# A nanobody against a Helicobacter IraD/Gp25-like protein

The nanobody covered a surface of strands and connecting loops in the C-terminal part of an IraD/Gp25-like domain-containing protein from Helicobacter. All structures and binding effects described here were computed, and none was measured.

Target sequence: MYQLSIEENIKRILQTTKHTVPLCPNLGLSQDFIDKPLTQATLLQLKDEILEQIALYEPRINAKDISIEAREGILNIFITTQDTLLQINAL

Starting nanobody: QVQLQESGGGLVQAGGSLRLSCAASGNTSNIKFMGWYRQAPGKERELVAGIYSDGSITYADSVKGRFTISRDNAKNTVYLQMNSLKPEDTAVYYCAVLKVIDPGGGDSENYWGQGTQVTVSS

Here is the predicted structure of the unmutated complex.
């Protein structure tokens, strides 16, 4: 069975909108973040949702914290886990 | 390539203080996180504290209020001020750095220091 790498799976999660995958409707980010400017409050909500999604759908890591960098239409997610540091480029 | 030099560890009595330093040298462009992990004998490595490039800071719950992380951007150096030390803080402390290698392509690398021993006696 093909299994995505940790980074590939996290990218899939970040590129998926909730309720667009019929067999896994909770997978992905809420529509509330589509085409919205990232305010400080929205950024905190996005961080919380990403942590929840990783906890549900990428159990190979224990994400401790994230930071989000948005510039020029590119969303970079920096994840600290219990023993590694990840960077995910998501758009 | 990034080289990390840790310093400031040692032996201290409970209730005491230590300040750890981690200086990054070499190609330090695009460092997005600098921080500290620790590993005690027989335990898993754990995140202690870190600073992201946007200035945001994270702490492990077990050190909040006792430890303070700070950064000197001119020196590419991160400091961990450890106050009110307890015997359970005894561990090897590792500096950790995330560097983006290809800013547009999503390539990144982790860099880890050699570790500095902190021993807190009761």
């Amino acid at each position: 069975m093909y299994q995505l790498s940790i980074e590939e799976n996290i990218k899939r999660i970040l590129q998926t909108t909730k309720h667009t995958v019929p067999l896994c409707p909770n997978l992905g980010l809420s529509q509330d973040f589509i085409d919205k400017p990232l305010t400080q409050a929205t950024l905190l909500q996005l961080k919380d949702e990403i942590l929840e999604q990783i906890a549900l759908y990428e159990p190979r890591i224990n994400a401790k914290d994230i930071s989000i960098e948005a510039r020029e239409g590119i969303l970079n997610i920096f994840i600290t886990t219990q023993d590694t540091l990840l960077q995910i480029n998501a758009l | 390539q990034v080289q990390l030099q840790e310093s400031g560890g040692g032996l201290v009595q409970a209730g005491g203080s230590l300040r750890l330093s981690c200086a990054a040298s070499g190609n330090t462009s695009n460092i997005k996180f600098m921080g500290w992990y620790r590993q005690a004998p027989g335990k898993e490595r754990e995140l202690v504290a870190g600073i992201y490039s946007d200035g945001s800071i994270t702490y492990a719950d077990s050190v909040k209020g006792r430890f303070t992380i700070s950064r000197d951007n001119a020196k590419n150096t991160v400091y961990l001020q450890m106050n009110s030390l307890k015997p359970e803080d005894t561990a090897v402390y590792y500096c950790a750095v995330l560097k983006v290698i290809d800013p547009g392509g999503g390539d990144s690398e982790n860099y880890w220091g050699q570790g500095t021993q902190v021993t807190v006696s009761s």

Numbering is sequential along each chain and follows no antibody scheme. At the start, binder F33, Y52 and L98 together covered target F78, T80 and L85, while binder K32 formed a salt bridge with target E69. Framework residues Y37 and W112 of the binder met the target loop around D83. Each variant was built on, and compared with, the best design so far, called the template.

## CDR2 and the strand around target D65

Y52→F + D107→K ranked better and became the template. In CDR2, removing the hydroxyl cost hydrogen bonds to target D65 and T80, but the ring kept its packing and added target I66. Binder D54 and T58 gained hydrogen bonds to target S67 and D65, respectively. CDR3 residue 107 only grazed target Q87 with either charge, so a better-seated CDR2 seemed the likelier cause, though neither edit was isolated.

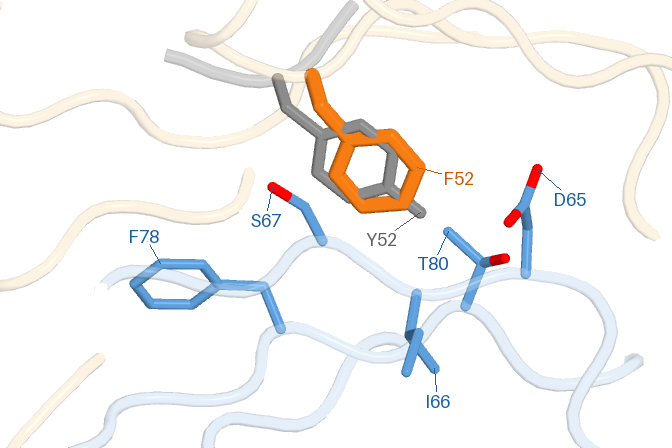
Y52→F beside target D65, I66, S67, F78 and T80, with the old side chain gray, the new one orange and target residues blue. In every panel, a dashed line is a polar contact in that particular model; a bond that most other predictions lack is treated as absent in the text.

T58→G + A96→G ranked far worse, and no reliable complex emerged. Binder T58 had packed against and hydrogen-bonded to target D65, whereas A96, at the base of CDR3, had only brushed target L85. Glycine removed both side chains and may also have loosened the backbone.

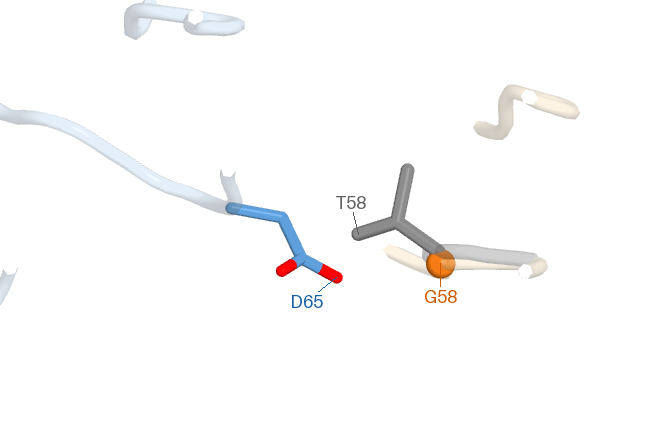
T58→G near target D65, laid onto the template's pose.

## CDR3 and target I74

V100→L + G104→Y was predicted to strengthen binding, and both edits were kept. The longer leucine retained target F78 and also reached Q87. Binder G104 had scarcely met target N89; tyrosine there packed against target I74 and made a backbone hydrogen bond to N89. Either edit could have helped by burying more surface.

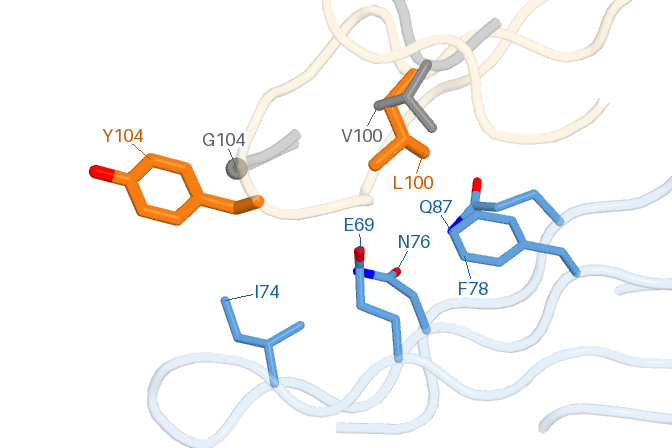
V100→L + G104→Y with target E69, I74, N76, F78 and Q87.

Y104→K + G105→E left predicted binding about the same and was not adopted. Lysine preserved the packing on target I74 and the backbone bond to N89, suggesting that an aliphatic stem could stand in for the ring. Binder residue 105 exchanged a backbone hydrogen bond to target Q87 for a marginal contact with N89.

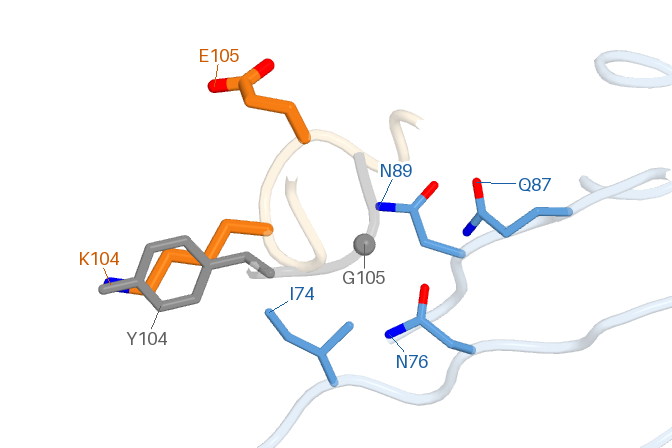
Y104→K + G105→E with target I74, N76, Q87 and N89.

## The central strands, from target D65 to L85

D54→P + T58→R + L100→S was strongly disfavored by the calculation, which could not place the binder with confidence. The edits replaced the hydrogen-bond partners of target S67 and D65, along with the leucine covering target F78 and Q87. Arginine might seem a natural match for an aspartate, but it did not rescue this combination.

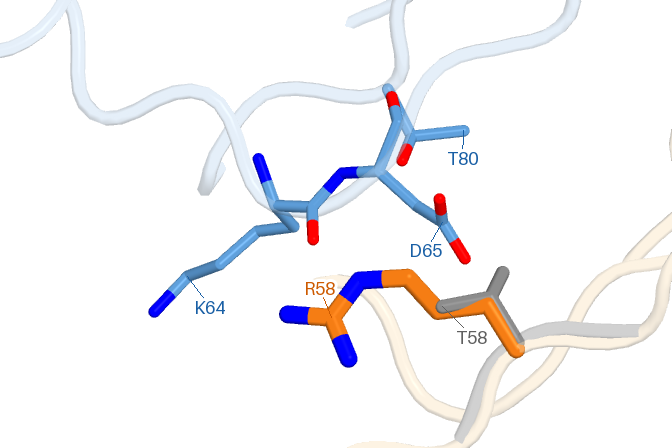
T58→R laid onto the template's pose, near target K64, D65 and T80.

Predicted binding was weaker with F52→L + L98→I + G105→E. Binder L52 still touched target D65, I66 and S67 but no longer reached F78 or T80. In CDR3, I98 kept target F78 and L85 while losing L86 and Q87. Binder E105 again gave up the backbone bond to target Q87, but it had been tolerated earlier, which pointed toward the reduced packing as the cause.

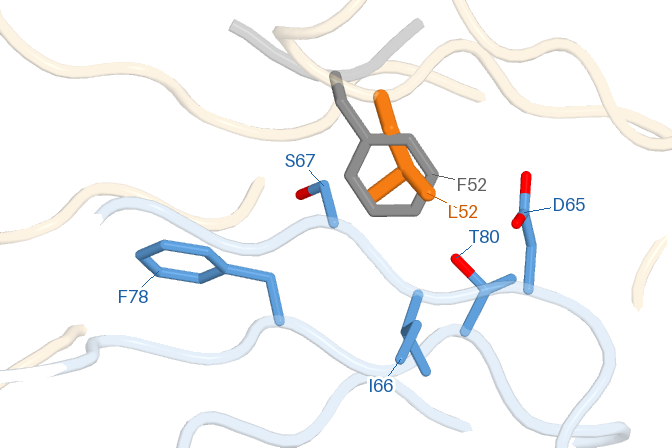
F52→L against target D65, I66, S67, F78 and T80.

A96→Q + V97→K ranked worse. Both original residues had only skimmed target L85; glutamine still did, while lysine had no consistent partner. Binder Y37 lost its packing on target Q82 and its hydrogen bonds to the backbone of T81 and T84. Long polar side chains at the CDR3 base may therefore have disturbed the adjacent framework.

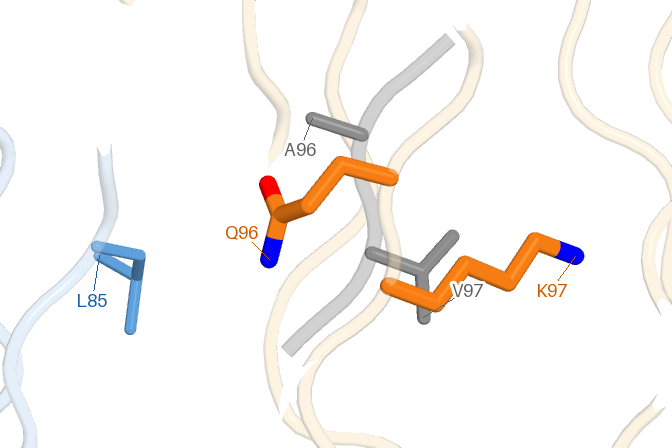
A96→Q + V97→K near target L85.

With K32→F + L98→F + G105→F, predicted binding was much weaker and the binder's placement uncertain. CDR1 lost the charge that had paired with target E69. Rigid rings also replaced the leucine lying between target F78 and L85 and the glycine whose backbone had bonded to target Q87. Lost charge pairing and crowding were both plausible causes.

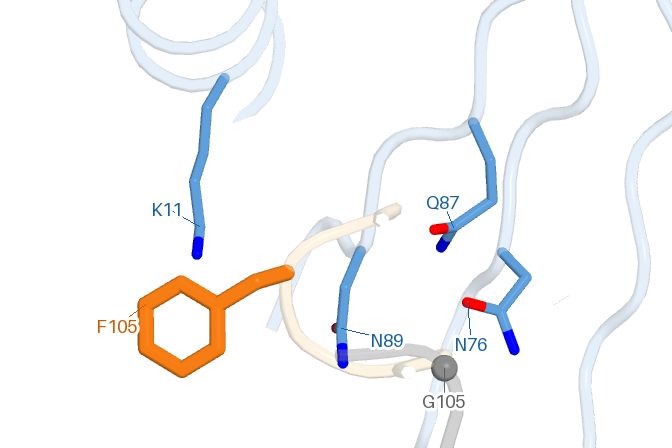
G105→F laid onto the template's pose, among target K11, N76, Q87 and N89.

T58→S + V97→P ranked far worse and yielded no dependable model of the complex. Serine kept a hydroxyl that could serve target D65 but lacked threonine's methyl group. Binder V97 had hardly touched target L85, so any harm from proline probably came through the nanobody's own backbone.

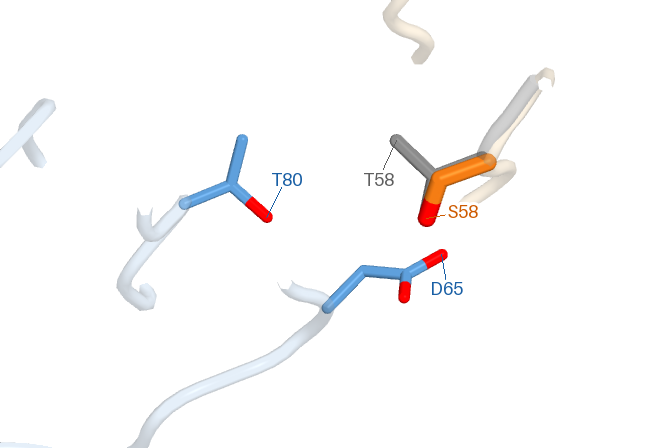
T58→S laid onto the template's pose, beside target D65 and T80.

The calculation strongly disfavored T58→F + L98→I, leaving no trustworthy contacts to inspect. Phenylalanine could not supply threonine's hydrogen bond to target D65, and isoleucine at binder position 98 had already shown reduced coverage of target L86 and Q87.

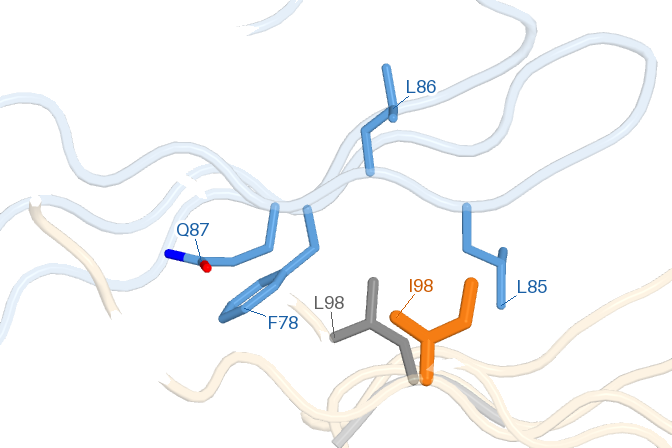
L98→I laid onto the template's pose, with target F78, L85, L86 and Q87.

T58→S + A96→V + L98→I was expected to hurt binding greatly, and its docking remained unresolved. It trimmed the partner of target D65 and put two β-branched residues near target L85. The edits at binder positions 58 and 98 had both appeared in disfavored variants, but their shares could not be separated.

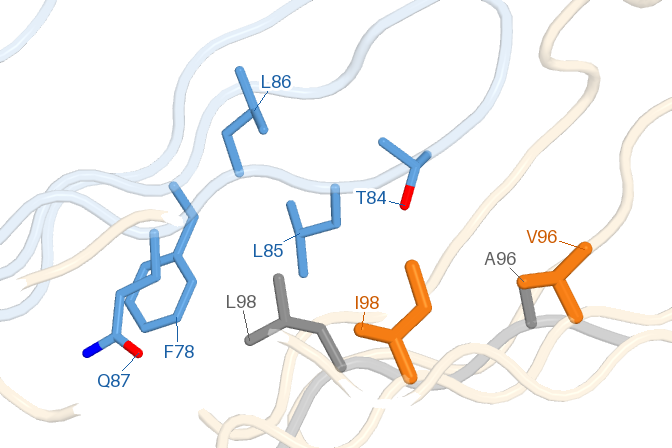
L98→I + A96→V with target F78, T84, L85, L86 and Q87.

## CDR1 and CDR3 around target F78

F33→I + L98→M + P103→W was favored by the calculation and became the template. In CDR1, I33 kept target T80 and L85 and added F78, while the flexible M98 preserved leucine's partners. Binder P103 had made no lasting contact. Tryptophan there lay across target E69, A70, R71, I74 and N76, hydrogen-bonded to the backbone of R71, and bonded through its own backbone to N76. This new CDR3 patch was the most visible change, although the gain belonged to the three edits together.

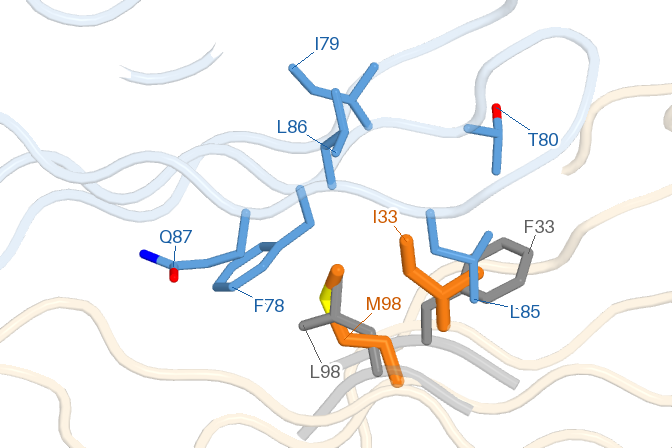
L98→M + F33→I against target F78, T80, L85, L86 and Q87.

S53→V + V97→L + S108→H ranked about level with the template, which was retained. Binder residues 53 and 97 stayed at the fringe of target E69 and L85, respectively. In CDR3, H108 kept serine's packing on target Q87 and added a hydrogen bond, which perhaps did little more than replace one to water.

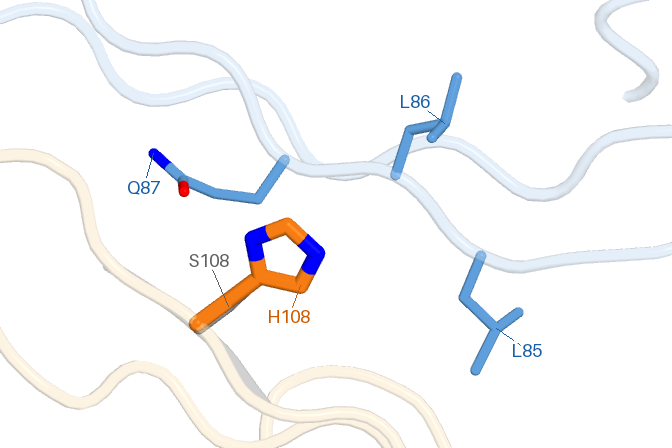
S108→H beside target L85, L86 and Q87.

I33→F + M98→I + L100→V was predicted to weaken binding sharply, and no convincing arrangement of the two proteins was found. All three replaced side chains had rested on target F78, so the edits may have undone the packing around that ring.

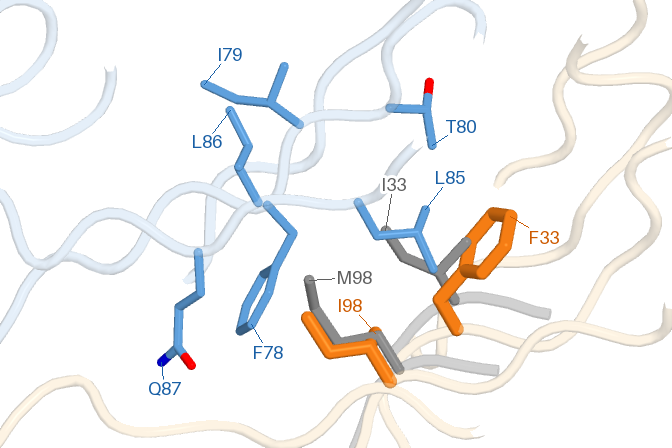
M98→I + I33→F with target F78, T80, L85, L86 and Q87.

I33→F + L100→V also ranked far worse, this time with interpretable contacts. Binder F33 lost target F78, and V100 lost target Q87. A new hydrogen bond from binder S108 to Q87 did not compensate. These two reversions thus sufficed for a large predicted loss even with M98 and W103 present.

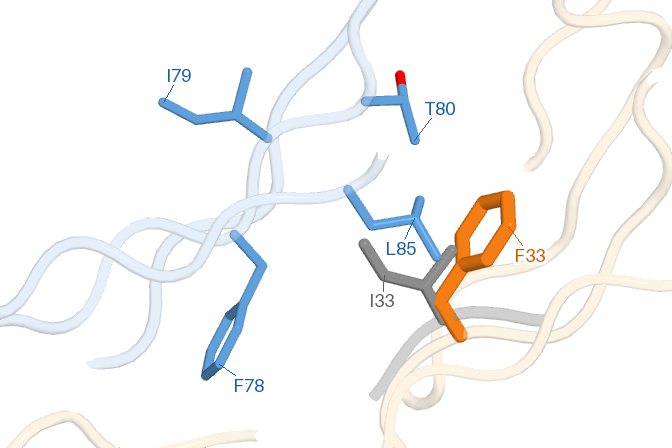
I33→F beside target F78, I79, T80 and L85.

Predicted binding was far weaker for I33→V + F52→I + G106→S. The smaller residues at binder positions 33 and 52 both withdrew from target F78 and T80, and binder T58 lost its hydrogen bond to target D65. CDR3 residue 106 remained peripheral, making the uncovered central patch the likelier explanation.

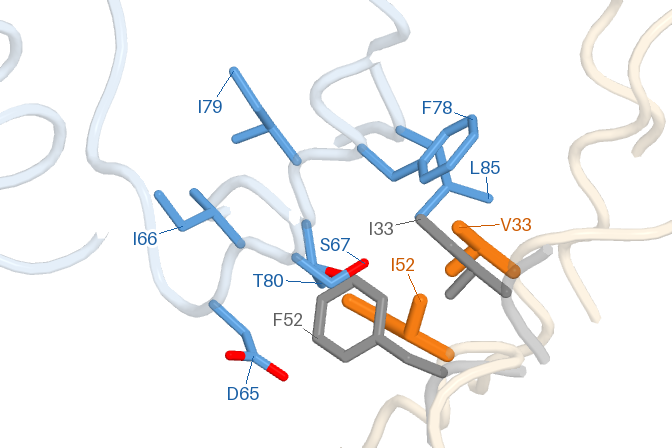
F52→I + I33→V with target D65, I66, S67, F78, T80 and L85.

## The CDR3 tip and the neighboring loops

Y104→F + G105→N made no appreciable difference to the ranking and was not carried forward. Phenylalanine lost tyrosine's hydrogen bond to target E72 but kept the packing on E72 and I74 and the backbone bond to N89, so the hydroxyl appeared dispensable. Binder N105, like glycine, only brushed target N89.

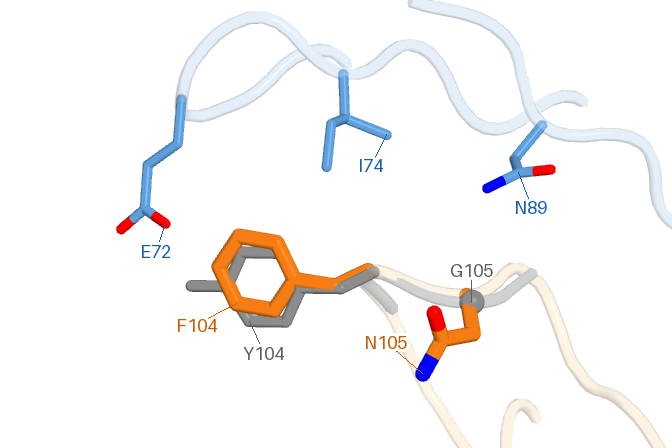
Y104→F + G105→N near target E72, I74 and N89.

I33→W + T58→N was expected to hurt binding. Despite its size, tryptophan touched target T80 and L85 without reaching F78, suggesting that shape mattered more than bulk. Asparagine stayed against target D65 but lost threonine's hydrogen bond to it and the packing on target K64.

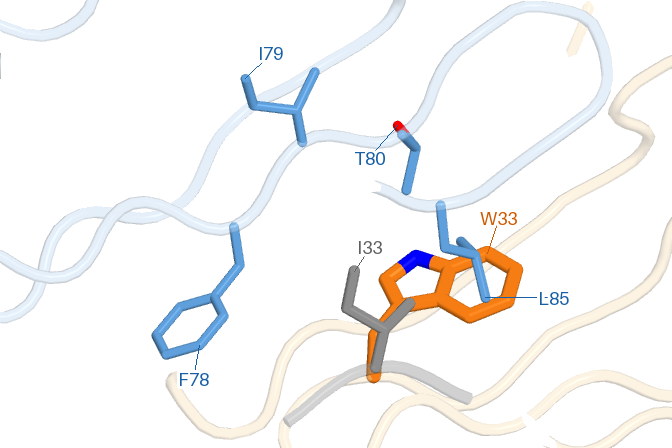
I33→W beside target F78, I79, T80 and L85.

F52→Y + S53→G + G106→R ranked worse. Tyrosine added hydrogen bonds to target D65 and T80, and binder R106 gained packing on target I74 and a backbone bond to N89. However, binder G53 lost a faint contact with target E69, and binder T58 lost its hydrogen bond to D65. That bond had also been absent with tyrosine in the starting design, hinting at competition for D65, though the contacts did not settle the cause.

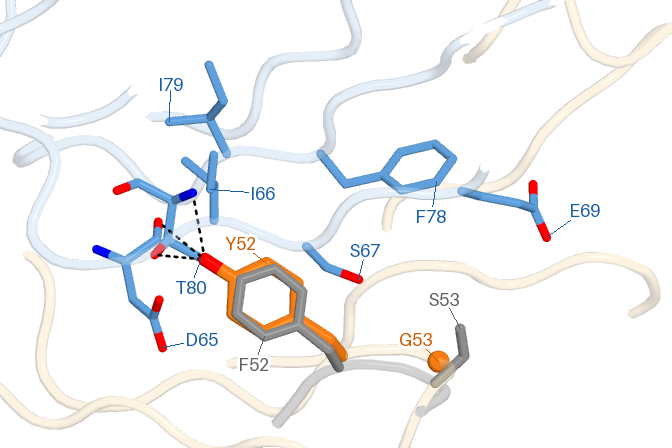
F52→Y + S53→G with target D65, S67, E69, F78 and T80.

## The whole interface

The best design carried F33→I + Y52→F + L98→M + V100→L + P103→W + G104→Y + D107→K. It ranked far better than the start, and its interface was predicted with confidence.

Final sequence: QVQLQESGGGLVQAGGSLRLSCAASGNTSNIKIMGWYRQAPGKERELVAGIFSDGSITYADSVKGRFTISRDNAKNTVYLQMNSLKPEDTAVYYCAVMKLIDWYGGKSENYWGQGTQVTVSS

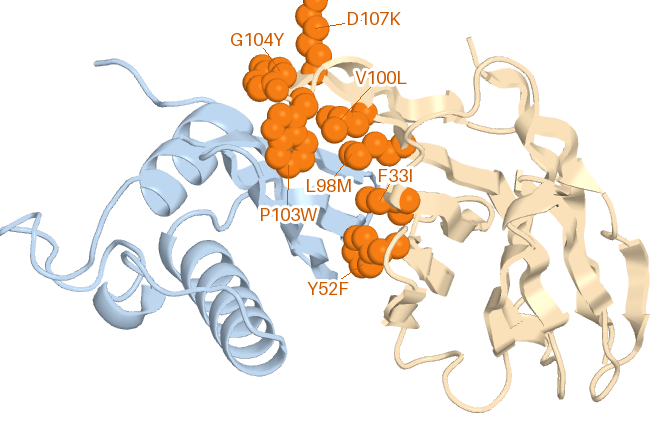
The final complex, with the target pale blue, the binder pale orange and side chains that differ from the start as orange spheres.

Because edits always came in groups, preferences at single positions remained inferences. The predictions favored close hydrophobic coverage of target F78 and its neighbors T80, L85 and Q87. On the binder, that meant isoleucine at 33, phenylalanine at 52, methionine or leucine at 98, and leucine at 100. They also favored a CDR3 that reached toward target R71 and I74, with tryptophan at 103 and a ring or long side chain at 104.

Around this core, favored designs kept binder T58 bonded to target D65, D54 to target S67, K32 to target E69, and Y37 to the target backbone near T81. Binder positions 53, 105 and 108 accepted some substitutions without evident gain. The predictions argued against combinations that replaced binder T58, shrank residue 33 or 52, put isoleucine at 98, restored F33 together with V100, or brought glycine, proline or long polar side chains into the CDR3 base.